Mutating a minibinder against a DUF3168 domain protein

The surface covered by this binder is a beta sheet and its flanking loops on a DUF3168 domain-containing protein from Hyphomicrobiales. It offers a mixture of aromatic rings, polar side chains and exposed backbone to a minibinder of 79 residues. Every structure and effect on binding here is a prediction model's informed guess, not a measurement.

Target sequence: MAPDRALQRALLARFLAEPALLALVPAANIIDGDGAPQRFPSILFGEGQAVREPQSLCGRERRLYATLHVWTKSAPLARDIADGIVAAVEGATLPLEGGHRAVTAIVSSSRLLRDPDGETSHGVVTVESLVEVAR

Starting binder: DVKRLKAAAKEEARERLEEIAREKYGDRVRNIWADHAFVFELEDGRRRFVIIFFVELENGSLHLYVFYFIDNEFIGVED

This is the structural model for those sequences.
Amino acid sequence: MAPDRALQRALLARFLAEPALLALVPAANIIDGDGAPQRFPSILFGEGQAVREPQSLCGRERRLYATLHVWTKSAPLARDIADGIVAAVEGATLPLEGGHRAVTAIVSSSRLLRDPDGETSHGVVTVESLVEVAR
Amino acid sequence: DVKRLKAAAKEEARERLEEIAREKYGDRVRNIWADHAFVFELEDGRRRFVIIFFVELENGSLHLYVFYFIDNEFIGVED
Repeated sequence: MAPDRALQRALLARFLAEPALLALVPAANIIDGDGAPQRFPSILFGEGQAVREPQSLCGRERRLYATLHVWTKSAPLARDIADGIVAAVEGATLPLEGGHRAVTAIVSSSRLLRDPDGETSHGVVTVESLVEVAR
Repeated sequence: DVKRLKAAAKEEARERLEEIAREKYGDRVRNIWADHAFVFELEDGRRRFVIIFFVELENGSLHLYVFYFIDNEFIGVED
């Protein structure tokens, strides 16, 4: 399993195991695949990016970016969900499939946007993880 | 169909972003990548696209850009 897919699956599993987050977003609306039309409230995964860690001495480390898109009809709710994502990511170890190891995982940025329709809120939460790739 | 309209919007958004990034960051741009494209169906049957890009600079910073379309018409960009 590719390390970026392993990270996305670990994040999904983490969110589905977090009662505080599920109180804000129905589990069915936390989706890791390419999407049907948006539901509200929801958390969707972006495609993300994998970048080779330039300081890696062994060449086995990758810097991964996983992006999470929060869609709501309420700006306070989008903020609460984004905060819930931060707590979930930074409050637990993320076990990765495929023999990969997440050395670090943090929320490196969180942006709250108002969609041009004036009623929809869009949170963009970026998770940055240094991953040691399996042999 | 929706897939073709989305792909066209992504291509136009990338072209617009390349120009924005050249003017704003110049040689500091390391990468520009597409993150996702969301679709919303409007009541009148038109489709609204929200296209997400990141500009990565040489210093490692990421800059979010969000492009808005209705069908094939560019509406605006937000950073």

At the start, binder Asp35 hydrogen-bonds to the backbone of target Glu47 and Gly48 and to the side chains of Thr67 and His69. Binder Phe38, Phe40 and Val50 gather around target Trp71, while binder Arg48 forms salt bridges with target Asp115 and Asp117. Each design is compared with the parent sequence, meaning the best one so far, and its mutations are carried forward only if it improves on that parent.

The first design combines A34K and Y68N. Binder Ala34 only grazes target Glu47, and Tyr68 rests against target Pro116. The binder with these mutations should bind less avidly than the parent sequence. Lys34 gains a salt bridge to Glu47 and Asn68 still reaches Pro116. A small amide may cover proline less well than an aromatic ring does, though the two mutations cannot be judged separately.

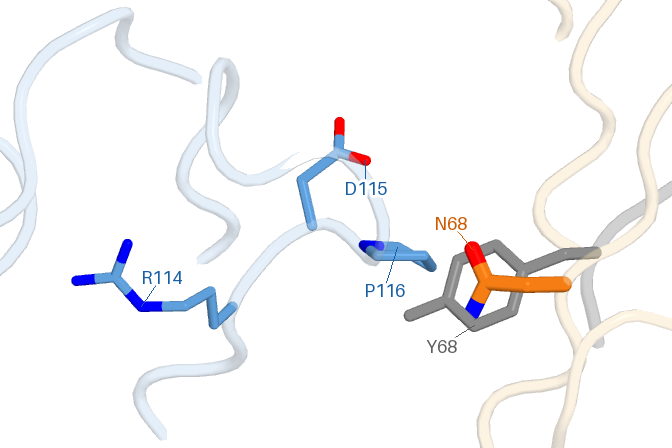
Y68N beside target Arg114, Asp115 and Pro116, with the old side chain gray, the new one orange and target residues blue. In every panel, a dashed line is a polar contact in that particular model; the description keeps to bonds found in a majority of the models.

Next come W33Y, D35S and E78Y. Binder Trp33 lies against target Gln49, Asp35 holds its hydrogen-bond network, and Glu78 brushes target Leu113 and Arg114. Per the model, binding moves sharply downward. The binder can no longer be placed reliably, so its new contacts are unknown. One plausible cause is that serine is too short to reproduce the aspartate's network.

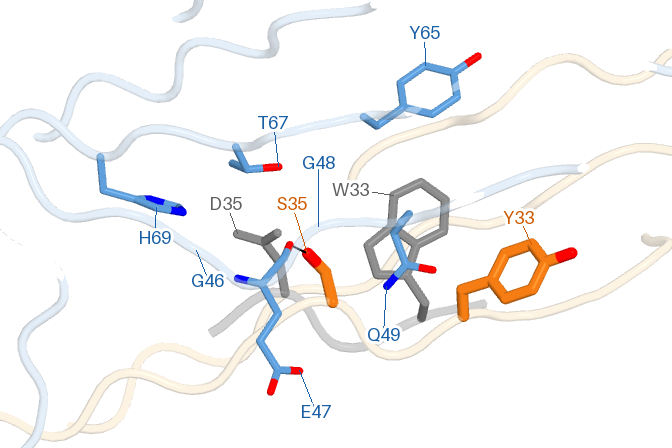
D35S and W33Y, with target Glu47, Gln49, Thr67 and His69.

Another design pairs F38H with D79T. Binder Phe38 nestles among target Gln38, Leu44, His69 and Trp71, and the backbone of Asp79 hydrogen-bonds to target Arg111. With both in place, the binder is predicted to underperform the parent sequence by a wide margin. Thr79 keeps the backbone bond. His38 touches Leu44 and hydrogen-bonds to Trp71 but gives up Gln38 and His69, which suggests that a polar ring fills this site poorly.

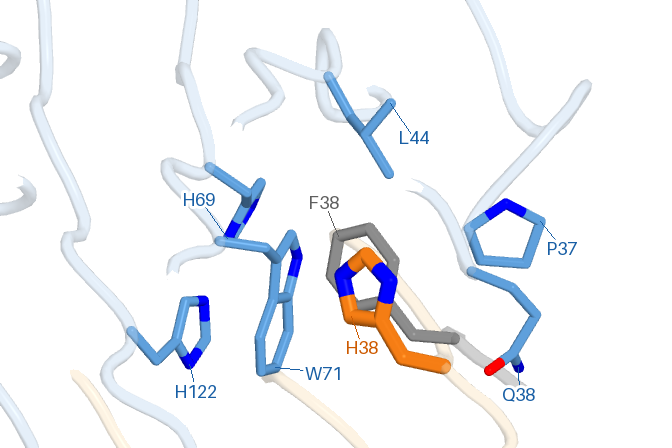
F38H among target Gln38, Leu44, His69 and Trp71.

V39L and E78F alter two lightly engaged binder residues: Val39 near target Pro37 and Gln38, and Glu78 near target Leu113 and Arg114. With this pair, predicted affinity decreases. Leu39 stays on the fringe, while Phe78 settles against Leu113. The contacts do not explain the loss.

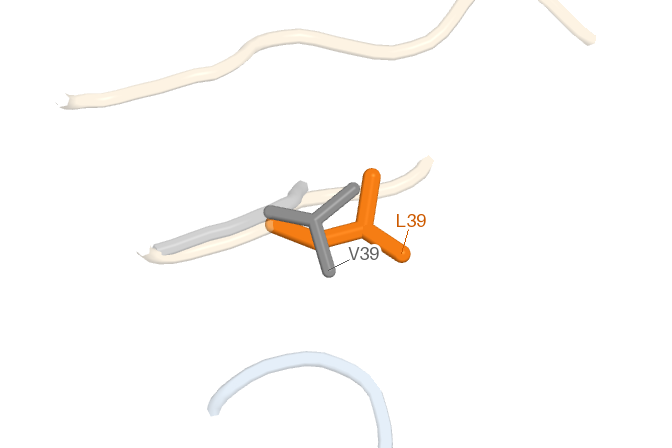
V39L, with no target residue close enough to be drawn.

E78R on its own reverses the charge of the glutamate in the binder's fourth strand, which skims target Leu113 and Arg114. Predicted affinity goes up, and E78R joins the parent sequence. Arg78 hydrogen-bonds to the backbone of Arg114, although binder Phe38 loses touch with target Gln38. The gain may come from that bond, from removing a negative charge near target Asp115, or from both.

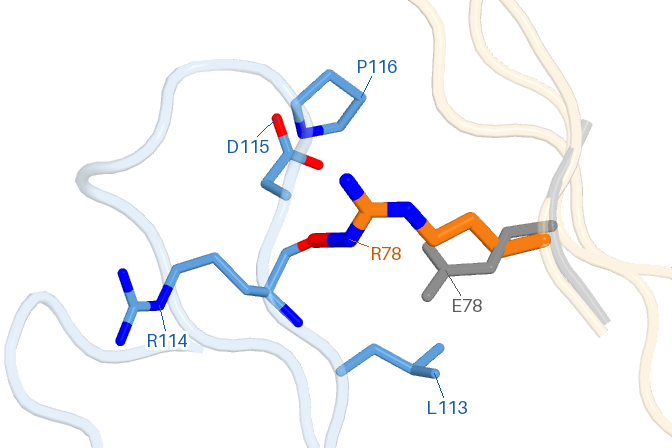
E78R beside target Leu113, Arg114, Asp115 and Pro116.

F54H changes a ring in the binder's second strand that lies on target Thr67. For this variant, we'd expect binding to be weaker than the parent's. His54 makes only glancing contact with target Thr67 and Thr126, and binder Asp35 stops packing against target Gly46. The larger, nonpolar phenylalanine probably covers this part of the sheet better.

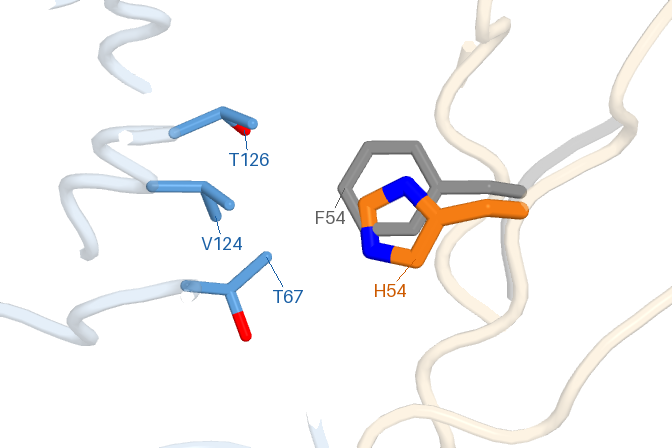
F54H near target Thr67, Val124 and Thr126.

A34M lengthens a first-strand residue that has no lasting contact with the target in the current parent. The binder with A34M should bind about as avidly as the parent sequence, so the mutation is not kept. Met34 merely brushes target Glu47, apparently burying too little surface to matter.

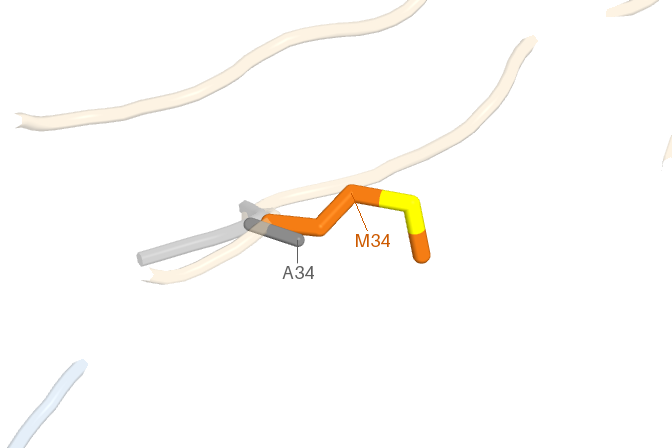
A34M, with no target residue near enough to be shown.

G60I adds a branched side chain where binder Gly60, in the third strand, just reaches target Tyr65. Per the model, binding moves neither up nor down, and glycine stays. Ile60 leans on target Arg52, but this peripheral contact seems to be worth little.

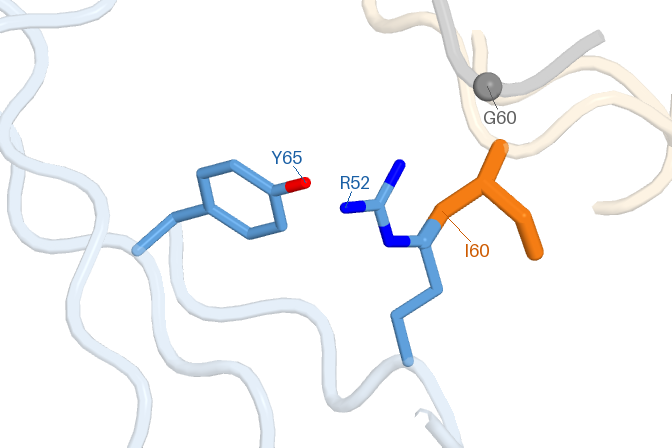
G60I beside target Arg52 and Tyr65.

V50Q and L62V change two hydrophobic binder residues, Val50 against target Trp71 and Leu62 against target Tyr65. With these in place, the binder is expected to underperform the parent sequence. Val62 still meets Tyr65, whereas Gln50 trades the Trp71 contact for a hydrogen bond to target Asp115. Binder Phe40 also parts from the target's own Phe40. A new polar bond may not repay lost packing around these rings.

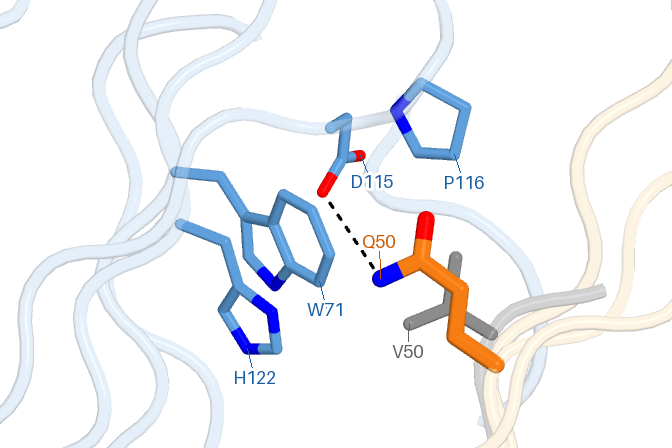
V50Q with target Trp71, Asp115, Pro116 and His122.

R78Q removes the charge from the binder residue that hydrogen-bonds to the backbone of target Arg114. Modelled affinity stays put, and the parent keeps arginine. Gln78 makes the same bond, which suggests that this position benefits from a hydrogen-bond donor and does not need a positive charge.

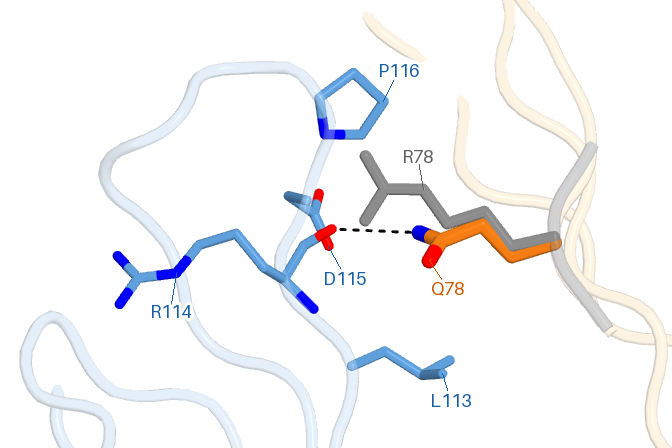
R78Q beside target Leu113, Arg114 and Asp115.

A34I, F40R and F54Q arrive together. Binder Ala34 has no regular partner, Phe40 touches target Gln38, Phe40 and Trp71, and binder Phe54 covers target Thr67. Predicted affinity goes down steeply. Arg40 finds a salt bridge with target Asp117 but sits close to the positive target Lys73, and Gln54 scarcely reaches Thr67. Losing two aromatic contacts while adding charge repulsion is the likely cost.

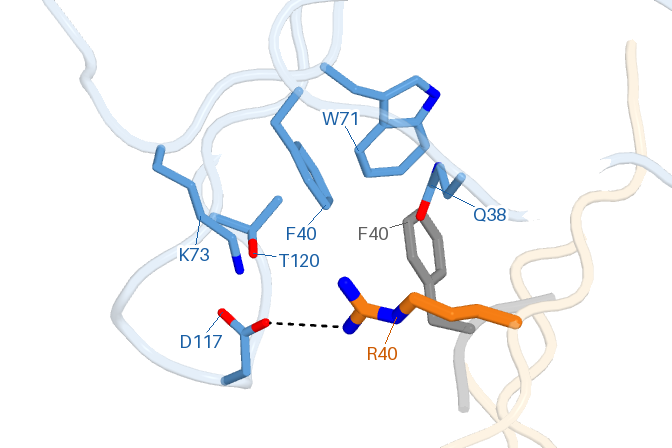
F40R among target Phe40, Trp71, Lys73 and Asp117.

D1G and N31L change the binder's first residue and a first-strand asparagine, neither in steady contact with the target. We'd expect stronger binding than the parent's, and both mutations are carried forward. Gly1 remains unengaged, Leu31 packs against target Gln49, and binder Glu56 gains a salt bridge to target Arg63. The leucine is the likelier contributor because it extends the interface, but it is not tested alone.

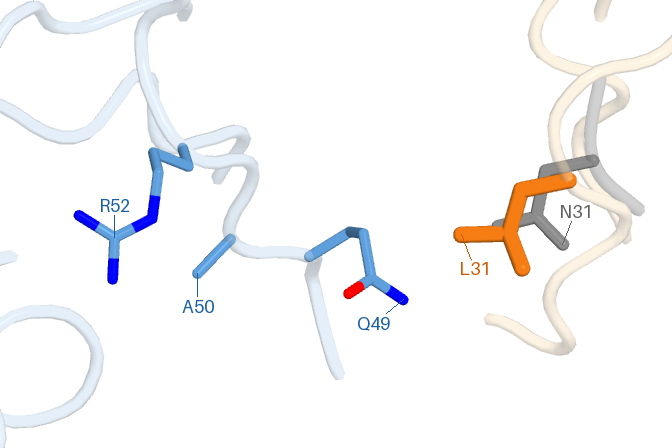
N31L near target Gln49, Ala50 and Arg52.

E11R reverses a charge on the binder's helix, where Glu11 has no stable target contact. This binder should bind about as avidly as the parent sequence, which remains unchanged. Arg11 finds no partner either. The bridge from binder Glu56 to target Arg63 disappears, hinting that it contributes little.

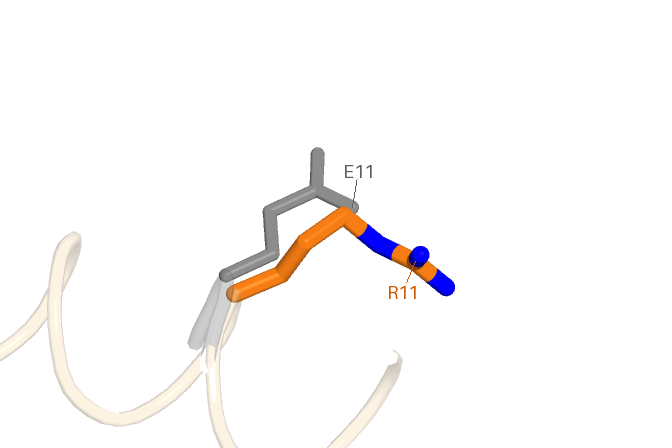
E11R, with no target residue within drawing distance.

D35M, R48N and D79T replace three charged binder residues: Asp35 with its hydrogen-bond network, Arg48 with its bridges to target Asp115 and Asp117, and Asp79 with its backbone bond to target Arg111. Per the model, binding moves far downward, and no trustworthy pose emerges. Methionine cannot make aspartate's side-chain bonds and asparagine cannot form salt bridges, so two polar anchors are probably lost at once.

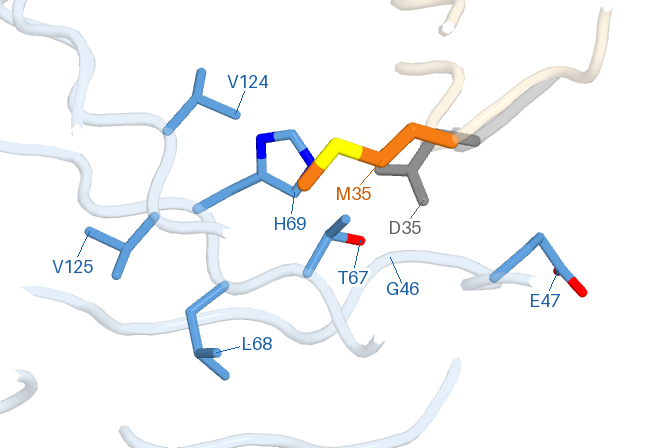
D35M laid onto the earlier design's pose, with target Gly46, Glu47, Thr67 and His69.

The next design carries F40W, I52Q and L62Y. In the parent, binder Phe40 touches target Pro37, Phe40 and Trp71, while binder Ile52 and Leu62 meet target His69 and Tyr65, respectively. With all three in place, the binder is predicted to fall far short of the parent sequence. Each new residue makes a hydrogen bond to the target: Trp40 to the Gly35 backbone, Gln52 to His69 and Tyr62 to Arg52. However, the binder shifts, its Leu31 and Trp33 leave target Gln49, and its Arg30 approaches the like-charged Arg52. The larger rings may be pushing it out of position.

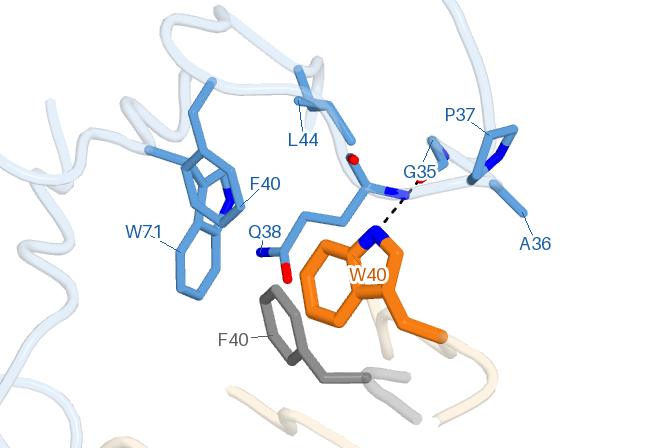
F40W among target Gly35, Gln38, Phe40, Leu44 and Trp71.

A37T, E41P and E56L follow. Binder Ala37 and Glu41 have no persistent target contacts, and Glu56 pairs with target Arg63. With these mutations, affinity is expected to increase, and all three enter the parent sequence. Thr37 and Pro41 only skim a target loop, Leu56 lies against target Val51 and Tyr65, and binder Arg30 gains a hydrogen bond to the backbone of target Arg52. Exchanging a dispensable salt bridge for hydrophobic packing could explain the gain, though the credit belongs to the set.

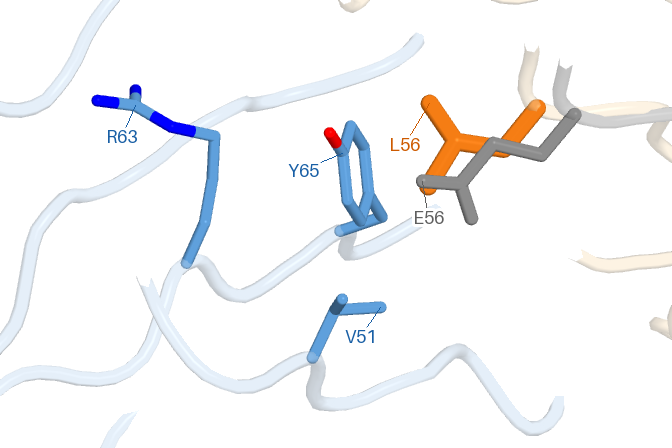
E56L beside target Val51, Arg63 and Tyr65.

I52W, L64A and Y68K redistribute bulk across the binder's sheet. Ile52 touches target His69, Leu64 touches target Arg111 and Val124, and Tyr68 covers target Pro116. Predicted affinity drops greatly. Trp52 spreads across target His69, Leu113, His122 and Val124, but Ala64 and Lys68 hardly reach the target, and binder Arg48 loses its bridge to target Asp117. One large ring apparently cannot replace support spread along the interface.

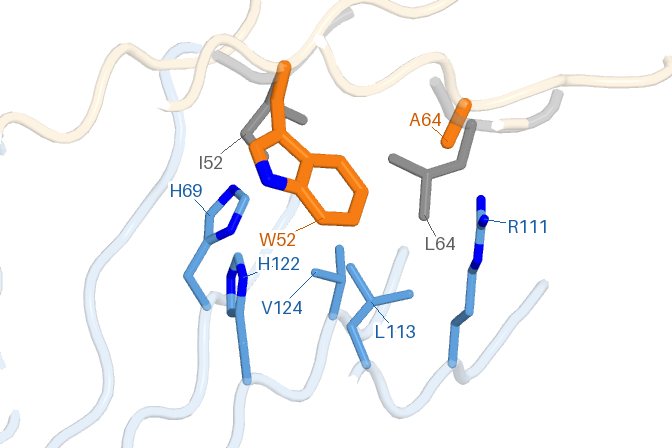
I52W and L64A with target His69, Arg111, Leu113, His122 and Val124.

F54Y, Y68T and R78L alter the binder residues that meet target Thr67, Pro116 and the Arg114 backbone, respectively. For this variant, we'd expect much weaker binding than the parent's. Tyr54 still covers Thr67, but Thr68 loses Pro116 and Leu78 cannot donate the side-chain hydrogen bond. Although binder His36 gains backbone partners, Asp35 loses part of its network. The damage probably reflects these combined losses.

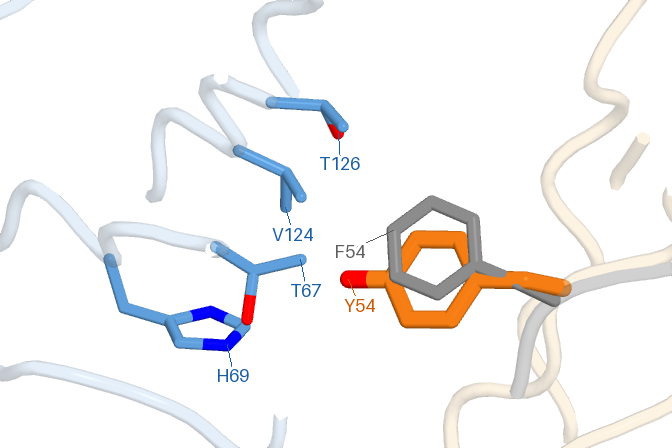
F54Y near target Thr67, His69, Val124 and Thr126.

L56H puts a polar ring where binder Leu56 rests on target Val51 and Tyr65. The binder with L56H should bind about as avidly as the parent sequence, so leucine stays. His56 touches the same two residues, suggesting that covering this patch matters more than being strictly hydrophobic.

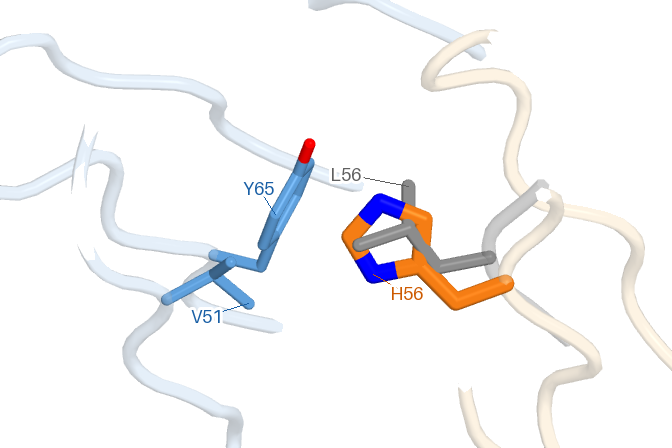
L56H beside target Val51 and Tyr65.

The best design overall carries D1G, N31L, A37T, E41P, E56L and E78R. Its interface is modelled with confidence, and it is predicted to bind far better than the starting binder.

Final binder: GVKRLKAAAKEEARERLEEIAREKYGDRVRLIWADHTFVFPLEDGRRRFVIIFFVLLENGSLHLYVFYFIDNEFIGVRD

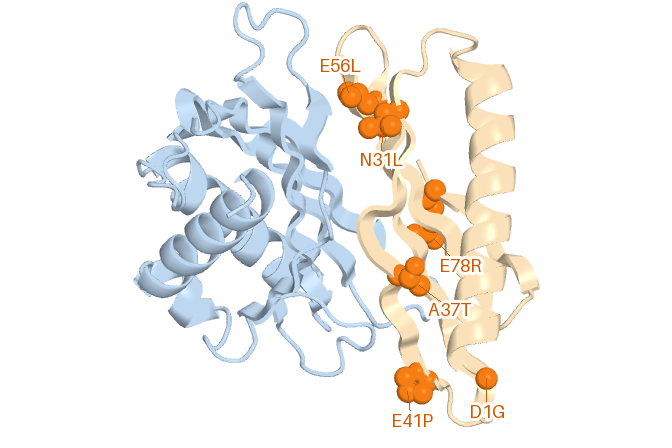
The whole final complex, with the target pale blue, the binder pale orange and side chains that differ from the start shown as orange spheres.

Against this target, the predictions favor a binder that combines polar anchors with a broad hydrophobic face. The apparent anchors are binder Asp35, bonded to the backbone of target Glu47 and Gly48 and to Thr67 and His69, and binder Arg48, paired with target Asp115 and Asp117, though neither is mutated alone. The face places binder Phe38, Phe40 and Val50 around target Trp71, Ile52 on target His69 and Phe54 on target Thr67. Binder Leu64 and Tyr68 extend it to target Val124 and Pro116.

At the edges, the favored binders have a hydrogen-bond donor such as arginine or glutamine at position 78 for the target's Arg114 backbone, leucine at 31 against target Gln49, and leucine or histidine at 56 over target Val51 and Tyr65. The single mutations at binder positions 11, 34 and 60 make little predicted difference. The predictions disfavor designs that replace the anchors, make the central hydrophobic residues polar, or add bulk while giving up existing packing, even when a new hydrogen bond or salt bridge appears in return.